The binder covers a largely hydrophobic surface of a RatA family toxin (type II toxin-antitoxin system) from Parvibaculaceae, where helices meet strands and loops, with charged side chains at the margins.

Target sequence: MRNFHTTYRMPYGADEMFALAADIETYPEFVPLCEKATVHSRSDEGEGREFLEASLVVGYAQLGIHETFVSDVTLDPAGRHIHVFSNKGPVKHLETNWYFHDLDDGSSEIEFAVTYRMRHMPLQLVVGMMFEKAFEKIANAFRARANALYGEHPELGQEATA

Starting binder sequence: SEEEARQERYDRSLLVVVLAMIYLVTEDGDGVDSPEMRRILAPALDVARELIRRLEEARARRAQ

A model of the two together, with the target as the first chain:
Amino acid sequence: MRNFHTTYRMPYGADEMFALAADIETYPEFVPLCEKATVHSRSDEGEGREFLEASLVVGYAQLGIHETFVSDVTLDPAGRHIHVFSNKGPVKHLETNWYFHDLDDGSSEIEFAVTYRMRHMPLQLVVGMMFEKAFEKIANAFRARANALYGEHPELGQEATA
Amino acid sequence: SEEEARQERYDRSLLVVVLAMIYLVTEDGDGVDSPEMRRILAPALDVARELIRRLEEARARRAQ
């Protein structure tokens, strides 16, 4: 069992970044290599918590390959927390936790923790070597998406002054 | 066999994972030629080559 834990500074508040991350069906619009995202079921777990069965189609189009990765997702807006679990496909175990923390200046910090065991031991070693750079690219995609959704917007600014 | 079919499905998903990780670490191009990046990429490429070989062998066995 291997672990990876890091944080990412985000230019918007924790609730905004949680909402962006929780909207899984939009991932193909901005997440690198994500070709499709499907929520297969959604259960209300009380107090705003939701349980999703979801899948992502991840592909590298230049090689003509893609695979579907299925996960169980728990969304907890009150706790500003997302939990992802899978034991299917390439993993014997994959557990991801996202925690969203407000900072004093109106920005936020995403705490990102992964616990994993791959079905292929050589891959498990090399994946760990790549996590920091790979997830930095994904975090940059989230920042870019957040700017598109929450950045200065003439219509929003005009509406606020009216 | 069922075991071979299951292993092939795993190998395909593992290949997609390693290729996705390689893509993500090389996307911007700034660090592609650095010694640090080469140390990371060499073993990842070895894993990718081995998985490709295994999948090609499995395909060949089925095609006969």
């Amino acid at each position: 069992m291997r672990n990876f834990h890091t944080t990412y500074r985000m230019p918007y508040g924790a609730d905004e970044m949680f909402a962006l991350a929780a909207d899984i069906e939009t991932y193909p619009e901005f997440v690198p290599l994500c070709e499709k995202a499907t929520v297969h079921s959604r259960s209300d777990e009380g107090e705003g918590r939701e349980f999703l069965e979801a899948s992502l189609v991840v592909g590298y189009a230049q090689l003509g390959i893609h695979e579907t990765f299925v996960s169980d997702v728990t969304l907890d807006p009150a706790g500003r927390h997302i939990h992802v679990f899978s034991n299917k496909g390439p993993v014997k175990h994959l557990e991801t936790n996202w925690y969203f923390h407000d900072l004093d200046d109106g920005s936020s910090e995403i705490e990102f923790a992964v616990t994993y065991r791959m079905r292929h031991m050589p891959l498990q070693l090399v994946v760990g070597m790549m996590f920091e750079k790979a997830f930095e690219k994904i975090a940059n995609a989230f920042r870019a998406r957040a700017n598109a959704l929450y950045g200065e917007h003439p219509e929003l600014g005009q509406e606020a002054t009216a | 066999s069922e075991e071979e079919a299951r292993q092939e499905r795993y190998d395909r998903s593992l290949l997609v994972v390693v290729l996705a990780m390689i893509y993500l670490v090389t996307e911007d191009g700034d660090g592609v030629d650095s010694p640090e990046m080469r140390r990371i990429l060499a073993p990842a490429l070895d894993v990718a080559r081995e998985l490709i070989r295994r999948l090609e062998e499995a395909r060949a066995r089925r095609a006969q």

The first helix of this 64-residue minibinder supplies most of the interface, and the second lies against the target between Pro122 and Met130. Structures and outcomes alike come from computational prediction and assessment of the interface, not from measurement. Each mutant is compared with the baseline, the best design so far.

## Positions 15 and 51

The first mutant combines p.Leu15Thr and p.Leu51Ile, at leucines that graze target Ile65 and His120, respectively. The predicted effect is strongly negative, and no reliable binding pose emerges. Such light contacts explain little, although both β-branched replacements may suit the binder's helices less well than leucine.

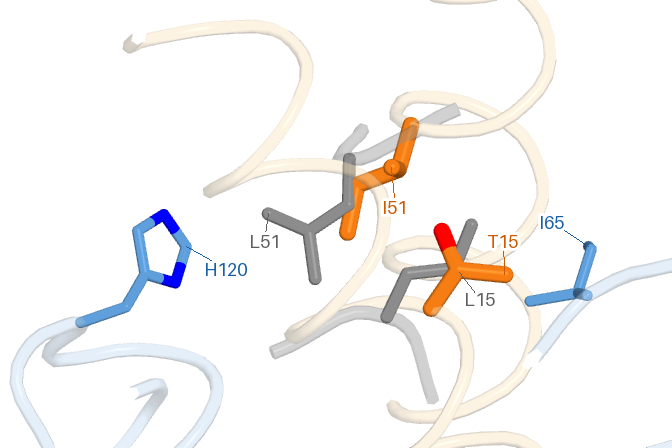
Edits p.Leu15Thr and p.Leu51Ile near target Ile65 and His120, with old side chains gray, new ones orange and target residues blue. Only one of the repeated predictions is pictured each time, with dashes for its possible hydrogen bonds; only those that persist from model to model count as bonds in the text.

## Positions 27, 28 and 40

Next come p.Glu27Ile, p.Asp28Lys and p.Ile40Lys. In the binder's loop, Glu27 brushes target Lys137 and Asp28 forms a salt bridge with it, while Ile40 rests on target Met129 and Met130. The combination is computed to be highly unfavorable, leaving the placement uncertain. Trading two acids for a hydrophobe and a base beside Lys137 plausibly contributes.

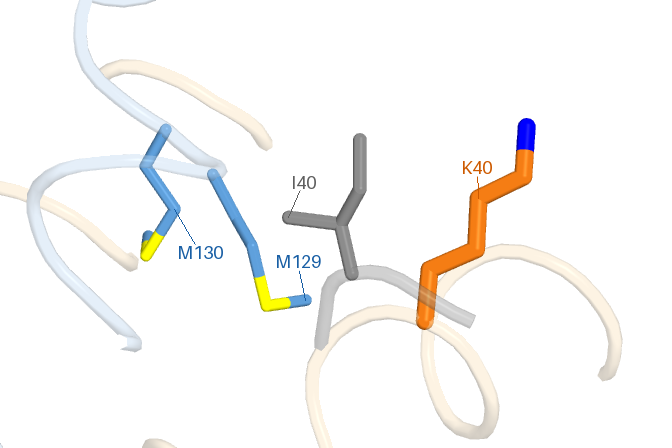
Edit p.Ile40Lys beside target Met129 and Met130.

## Positions 10 and 23

Edits p.Tyr10Ala and p.Tyr23Ser remove rings that lie against target Arg119 and against target Leu33 and Tyr60, respectively. Their predicted effect is negative. Ala10 makes no lasting contact and Ser23 reaches only Tyr60, so lost packing at either site could be responsible.

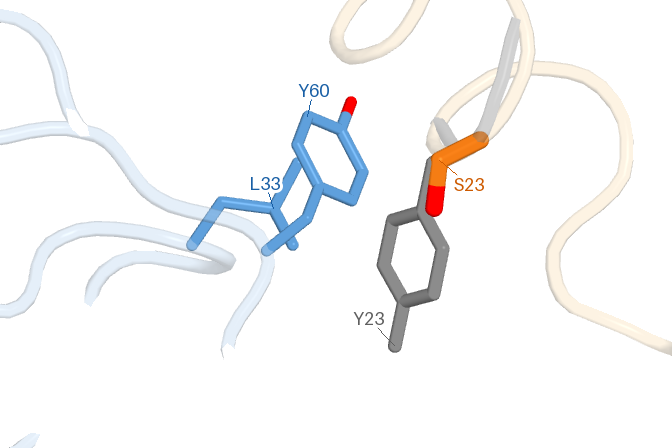
Edit p.Tyr23Ser with target Leu33 and Tyr60.

## Position 21

The edit p.Met21Phe acts on a first-helix side chain nestled among target Val127, Met130, Phe131 and Ala134. It is computed to be favorable and enters the baseline. Phe21 keeps those partners and reaches target Phe135, suggesting that a rigid ring fills this hydrophobic pocket better. Backbone hydrogen bonds also appear from binder Leu19 and Ala20 to target Tyr60, and from binder Leu24 to target Lys137.

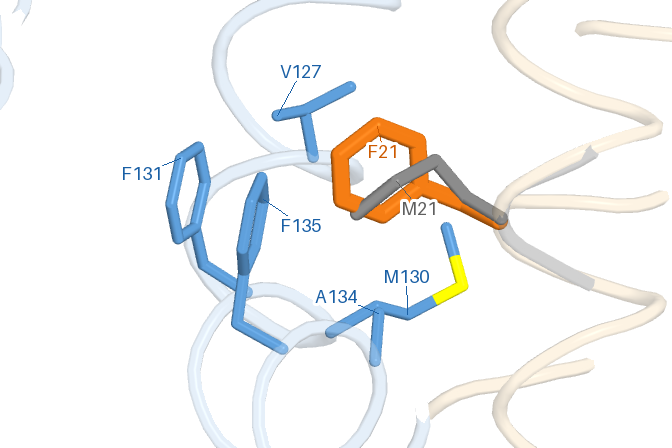
Edit p.Met21Phe among target Val127, Met130, Phe131, Ala134 and Phe135.

## Positions 14 and 45

This mutant pairs p.Leu14Gln with p.Leu45Gly. Leu14 touches target Pro90, His120 and Leu123, whereas Leu45 has no consistent partner. The predicted effect is positive, and both edits are carried forward. Gln14 preserves the packing and adds a hydrogen bond to the His120 backbone, although the bonds to target Tyr60 disappear. Since Gly45 makes no steady contact either, glutamine is the likelier contributor, but neither edit is tested alone.

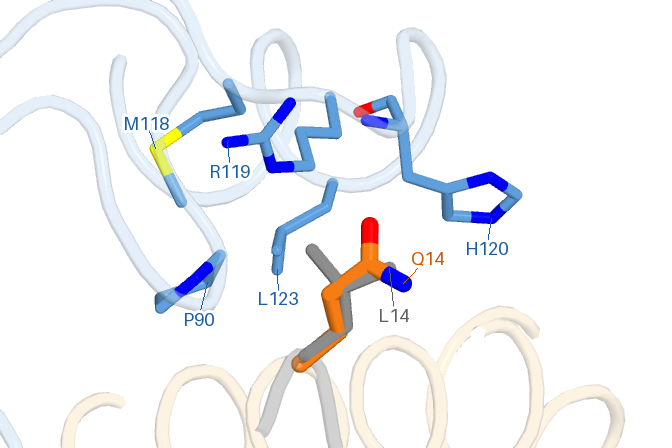
Edit p.Leu14Gln with target Pro90, His120 and Leu123.

## Positions 14, 23 and 24

Edits p.Gln14Lys, p.Tyr23Asn and p.Leu24Phe replace the glutamine bonded to target His120, the tyrosine on target Leu33 and Tyr60, and a leucine against target Pro32, Ala134 and Ile138. Together they are computed to be very unfavorable, with no dependable pose. A new charge near target Arg119, a lost ring and crowding at position 24 are all possible causes.

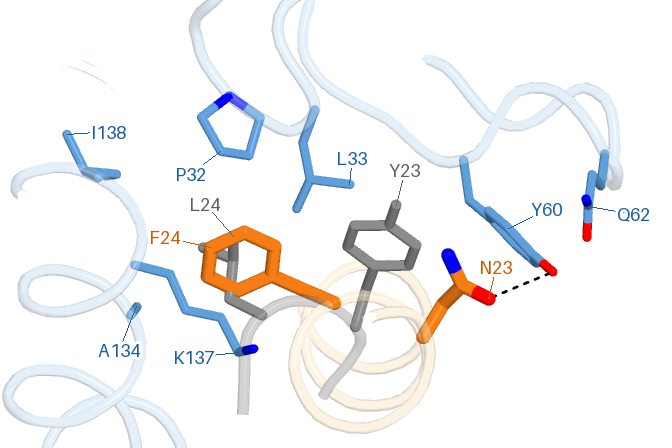
Edits p.Leu24Phe and p.Tyr23Asn near target Pro32, Leu33, Tyr60 and Ile138.

## Positions 15, 19 and 22

Three first-helix side chains shrink in p.Leu15Gly, p.Leu19Val and p.Ile22Val. Leu15 contacts target Ile65, Leu19 skims target Tyr60, Leu63 and Ile65, and Ile22 grazes target Met130. A large negative effect is predicted, and the binder cannot be placed with confidence. Small packing losses may accumulate, and glycine may loosen the main binding helix.

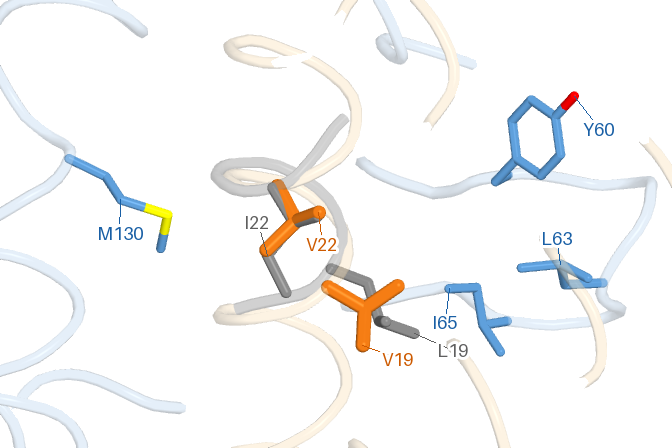
Edits p.Leu19Val and p.Ile22Val near target Tyr60, Leu63, Ile65 and Met130.

## Position 43

In the second helix, p.Pro43Leu replaces a proline that touches target Val126. The predicted effect is neutral, and the baseline stands. Leu43 meets target Met129 instead, while binder Ile40 loses target Met130, so contacts seem to be exchanged without net gain.

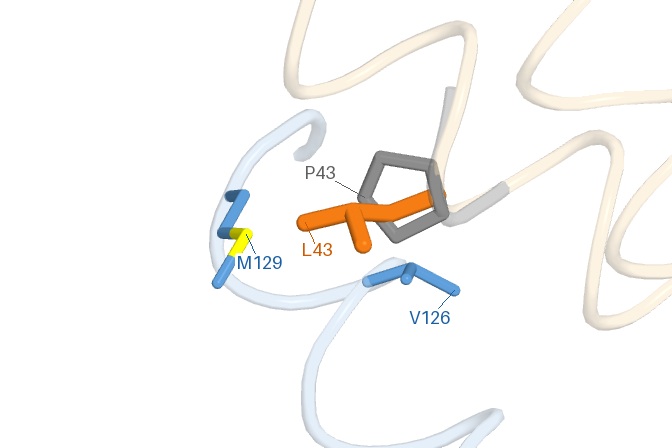
Edit p.Pro43Leu with target Val126 and Met129.

## Positions 30 and 40

Here p.Asp30Thr, at a loop aspartate salt-bridged to target Lys133, accompanies p.Ile40Lys, at the isoleucine on target Met129 and Met130. The pair is computed to be unfavorable. Thr30 has no steady partner, Lys40 only brushes Met129, and binder Pro43 leaves target Val126. Both the lost charge pair and the thinner methionine packing could matter.

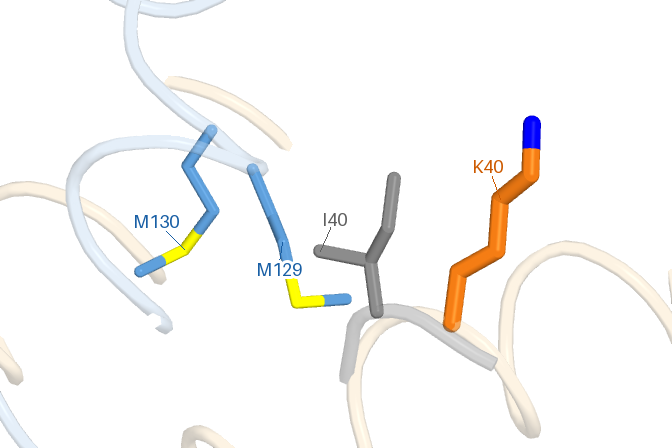
Edit p.Ile40Lys alongside target Met129 and Met130.

## Alanine at position 16

The edit p.Val16Ala shortens a side chain lying across target Val58, Ile65, His66, Glu67 and Phe69. It is computed to make little difference and is not retained. Ala16 touches only Glu67 and Phe69, implying that the valine's wider contacts contribute little.

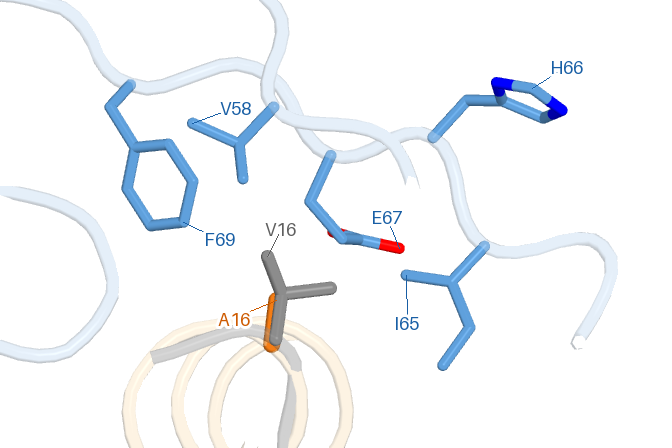
Edit p.Val16Ala against target Val58, Ile65, His66, Glu67 and Phe69.

## Positions 12, 14 and 16

Edits p.Arg12Glu, p.Gln14Lys and p.Val16Ile alter the arginine salt-bridged to target Glu67, the glutamine bonded to target His120, and the valine on the target's strands. The predicted effect is sharply negative, with no trustworthy pose. Glu12 would face a like charge, and Lys14 recurs from another mutant that lost its pose, but neither can be singled out.

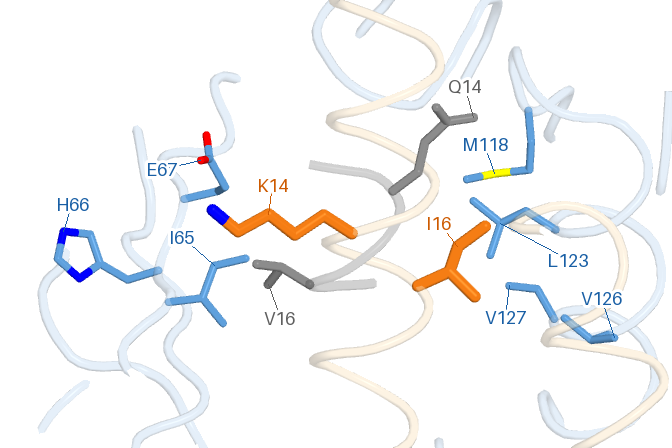
Edits p.Val16Ile and p.Gln14Lys near target Ile65, Glu67, Met118 and Leu123, with the mutant laid onto the earlier design's pose.

## Position 4

Near the binder's amino terminus, p.Glu4Ala removes a glutamate with no persistent target contact. Essentially no effect is predicted, and the baseline is unchanged. Ala4 likewise stays clear of the target, as befits a position outside the interface.

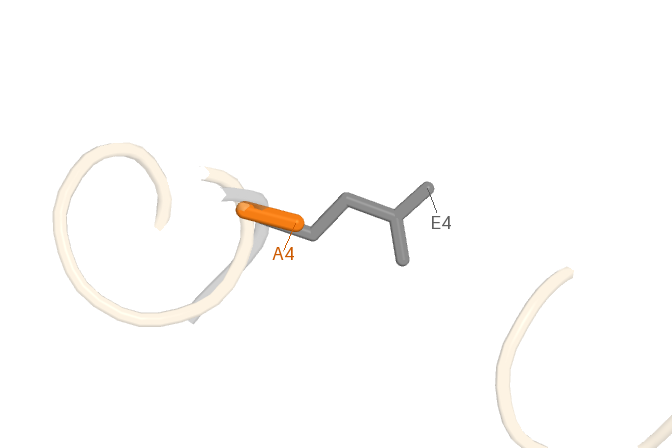
Edit p.Glu4Ala, with no target residue close enough to be drawn.

## Leucine at position 16

With p.Val16Leu, the side chain spanning target Val58, Ile65 and Phe69 grows. This is computed to be neutral, so valine stays. Leu16 gains target Gly59 and Tyr60 but gives up His66, while binder Pro43 and Ala44 lose target Val126. Taken with alanine, this suggests a site tolerant of different sizes.

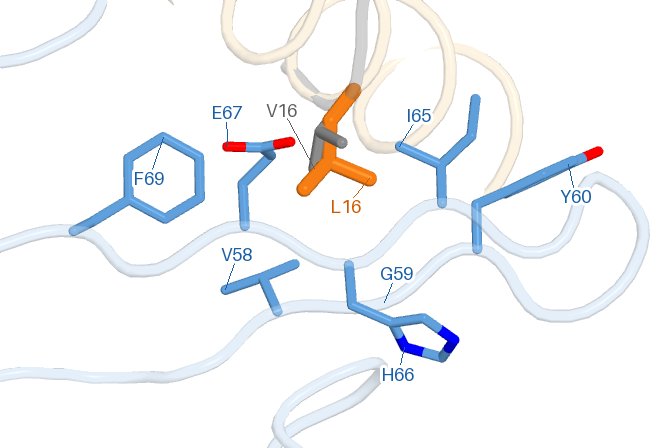
Edit p.Val16Leu with target Val58, Gly59, Tyr60, Ile65 and Phe69.

## Position 28

The edit p.Asp28Trp replaces the loop aspartate paired with target Lys137. Its predicted effect is negative. Trp28 lies against target Pro32, Lys137 and Ala141, but the salt bridge goes, as do binder Leu24's hydrogen bond to Lys137 and binder Pro43's contact with target Val126. Added bulk apparently cannot replace the polar interactions.

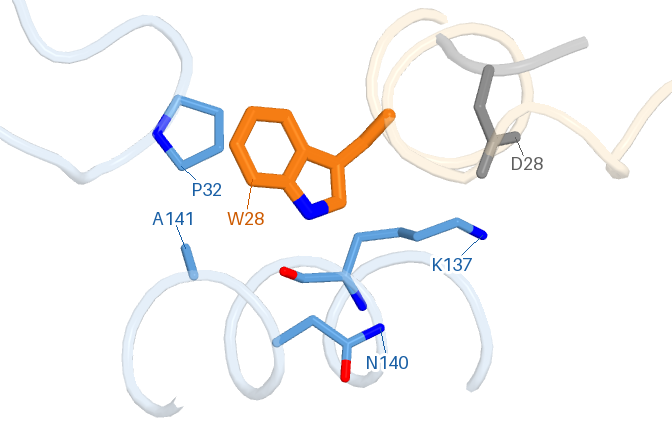
Edit p.Asp28Trp near target Pro32, Lys137 and Ala141, with the old binder laid onto the new pose.

## Positions 21 and 25

Edits p.Phe21Tyr and p.Val25Thr add hydroxyl groups to the ring in the target's Phe131 pocket and to the site against target Met130, Lys133 and Ala134. The mutant is computed to be markedly unfavorable, and its pose is unresolved. Burying either hydroxyl without a hydrogen-bond partner could account for this.

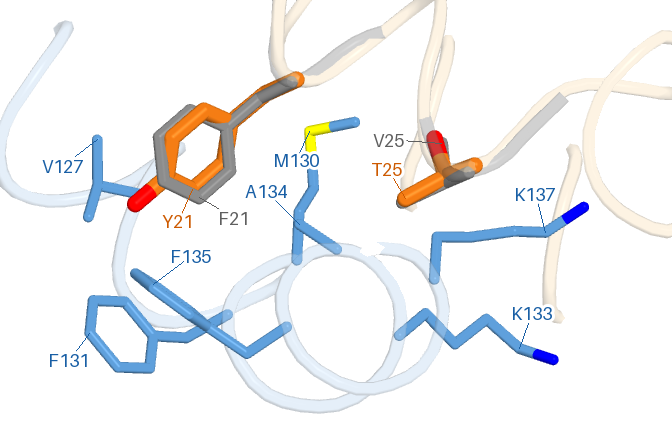
Edits p.Phe21Tyr and p.Val25Thr among target Met130, Phe131, Lys133, Ala134 and Phe135.

## Positions 18, 30 and 43

This mutant joins p.Val18Leu, p.Asp30Glu and p.Pro43Leu, whose original residues touch target Leu123, Lys133 (by a salt bridge) and Val126, respectively. The predicted effect is positive, and all three enter the baseline. Leu18 stays on Leu123, Glu30 contacts Lys133 through a backbone hydrogen bond instead, and Leu43 meets target Met129. Binder Val17, Phe21 and Met37 lose target Leu123, Phe135 and Lys133, respectively. The contacts do not readily explain the gain; since p.Pro43Leu alone is neutral, it probably involves the other edits or their combination.

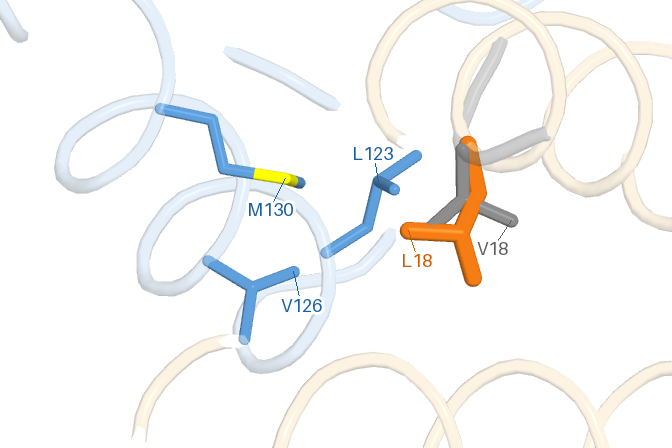
Edit p.Val18Leu with target Leu123, Val126 and Met130.

## What the target asks of a binder

The best design carries p.Leu14Gln, p.Val18Leu, p.Met21Phe, p.Asp30Glu, p.Pro43Leu and p.Leu45Gly. Its interface is modelled with confidence and is computed to be far more favorable than that of the starting binder.

Final binder sequence: SEEEARQERYDRSQLVVLLAFIYLVTEDGEGVDSPEMRRILALAGDVARELIRRLEEARARRAQ

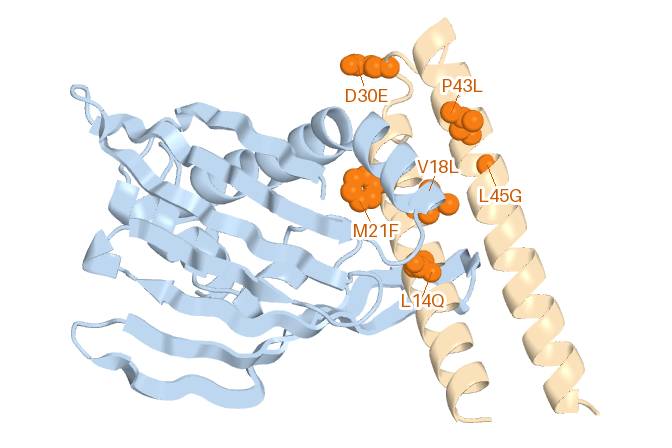
The final complex, with the target pale blue, the binder pale orange and side chains that differ from the start as orange spheres.

The predictions favor a hydrophobic center, with binder Phe21 among target Val127, Met130, Phe131 and Ala134, flanked by aliphatic residues at binder positions 18, 24, 25 and 40. The binder's tyrosines at 10 and 23 appear worth keeping, though they are changed only alongside other residues. Around this center, the favored design offers polar partners: Gln14 for the target's His120 backbone, Arg12 for target Glu67, and acidic residues at 28 and 30 near target Lys137 and Lys133. Binder position 16 accepts alanine, valine or leucine, and positions 4 and 43 also allow some freedom.

The predictions disfavor tryptophan at binder position 28. With less certainty about individual edits, they also argue against reversing the paired charges, placing lysine at 14 or 40, adding hydroxyl groups at 21 and 25, and trimming the leucines and isoleucine along the first helix.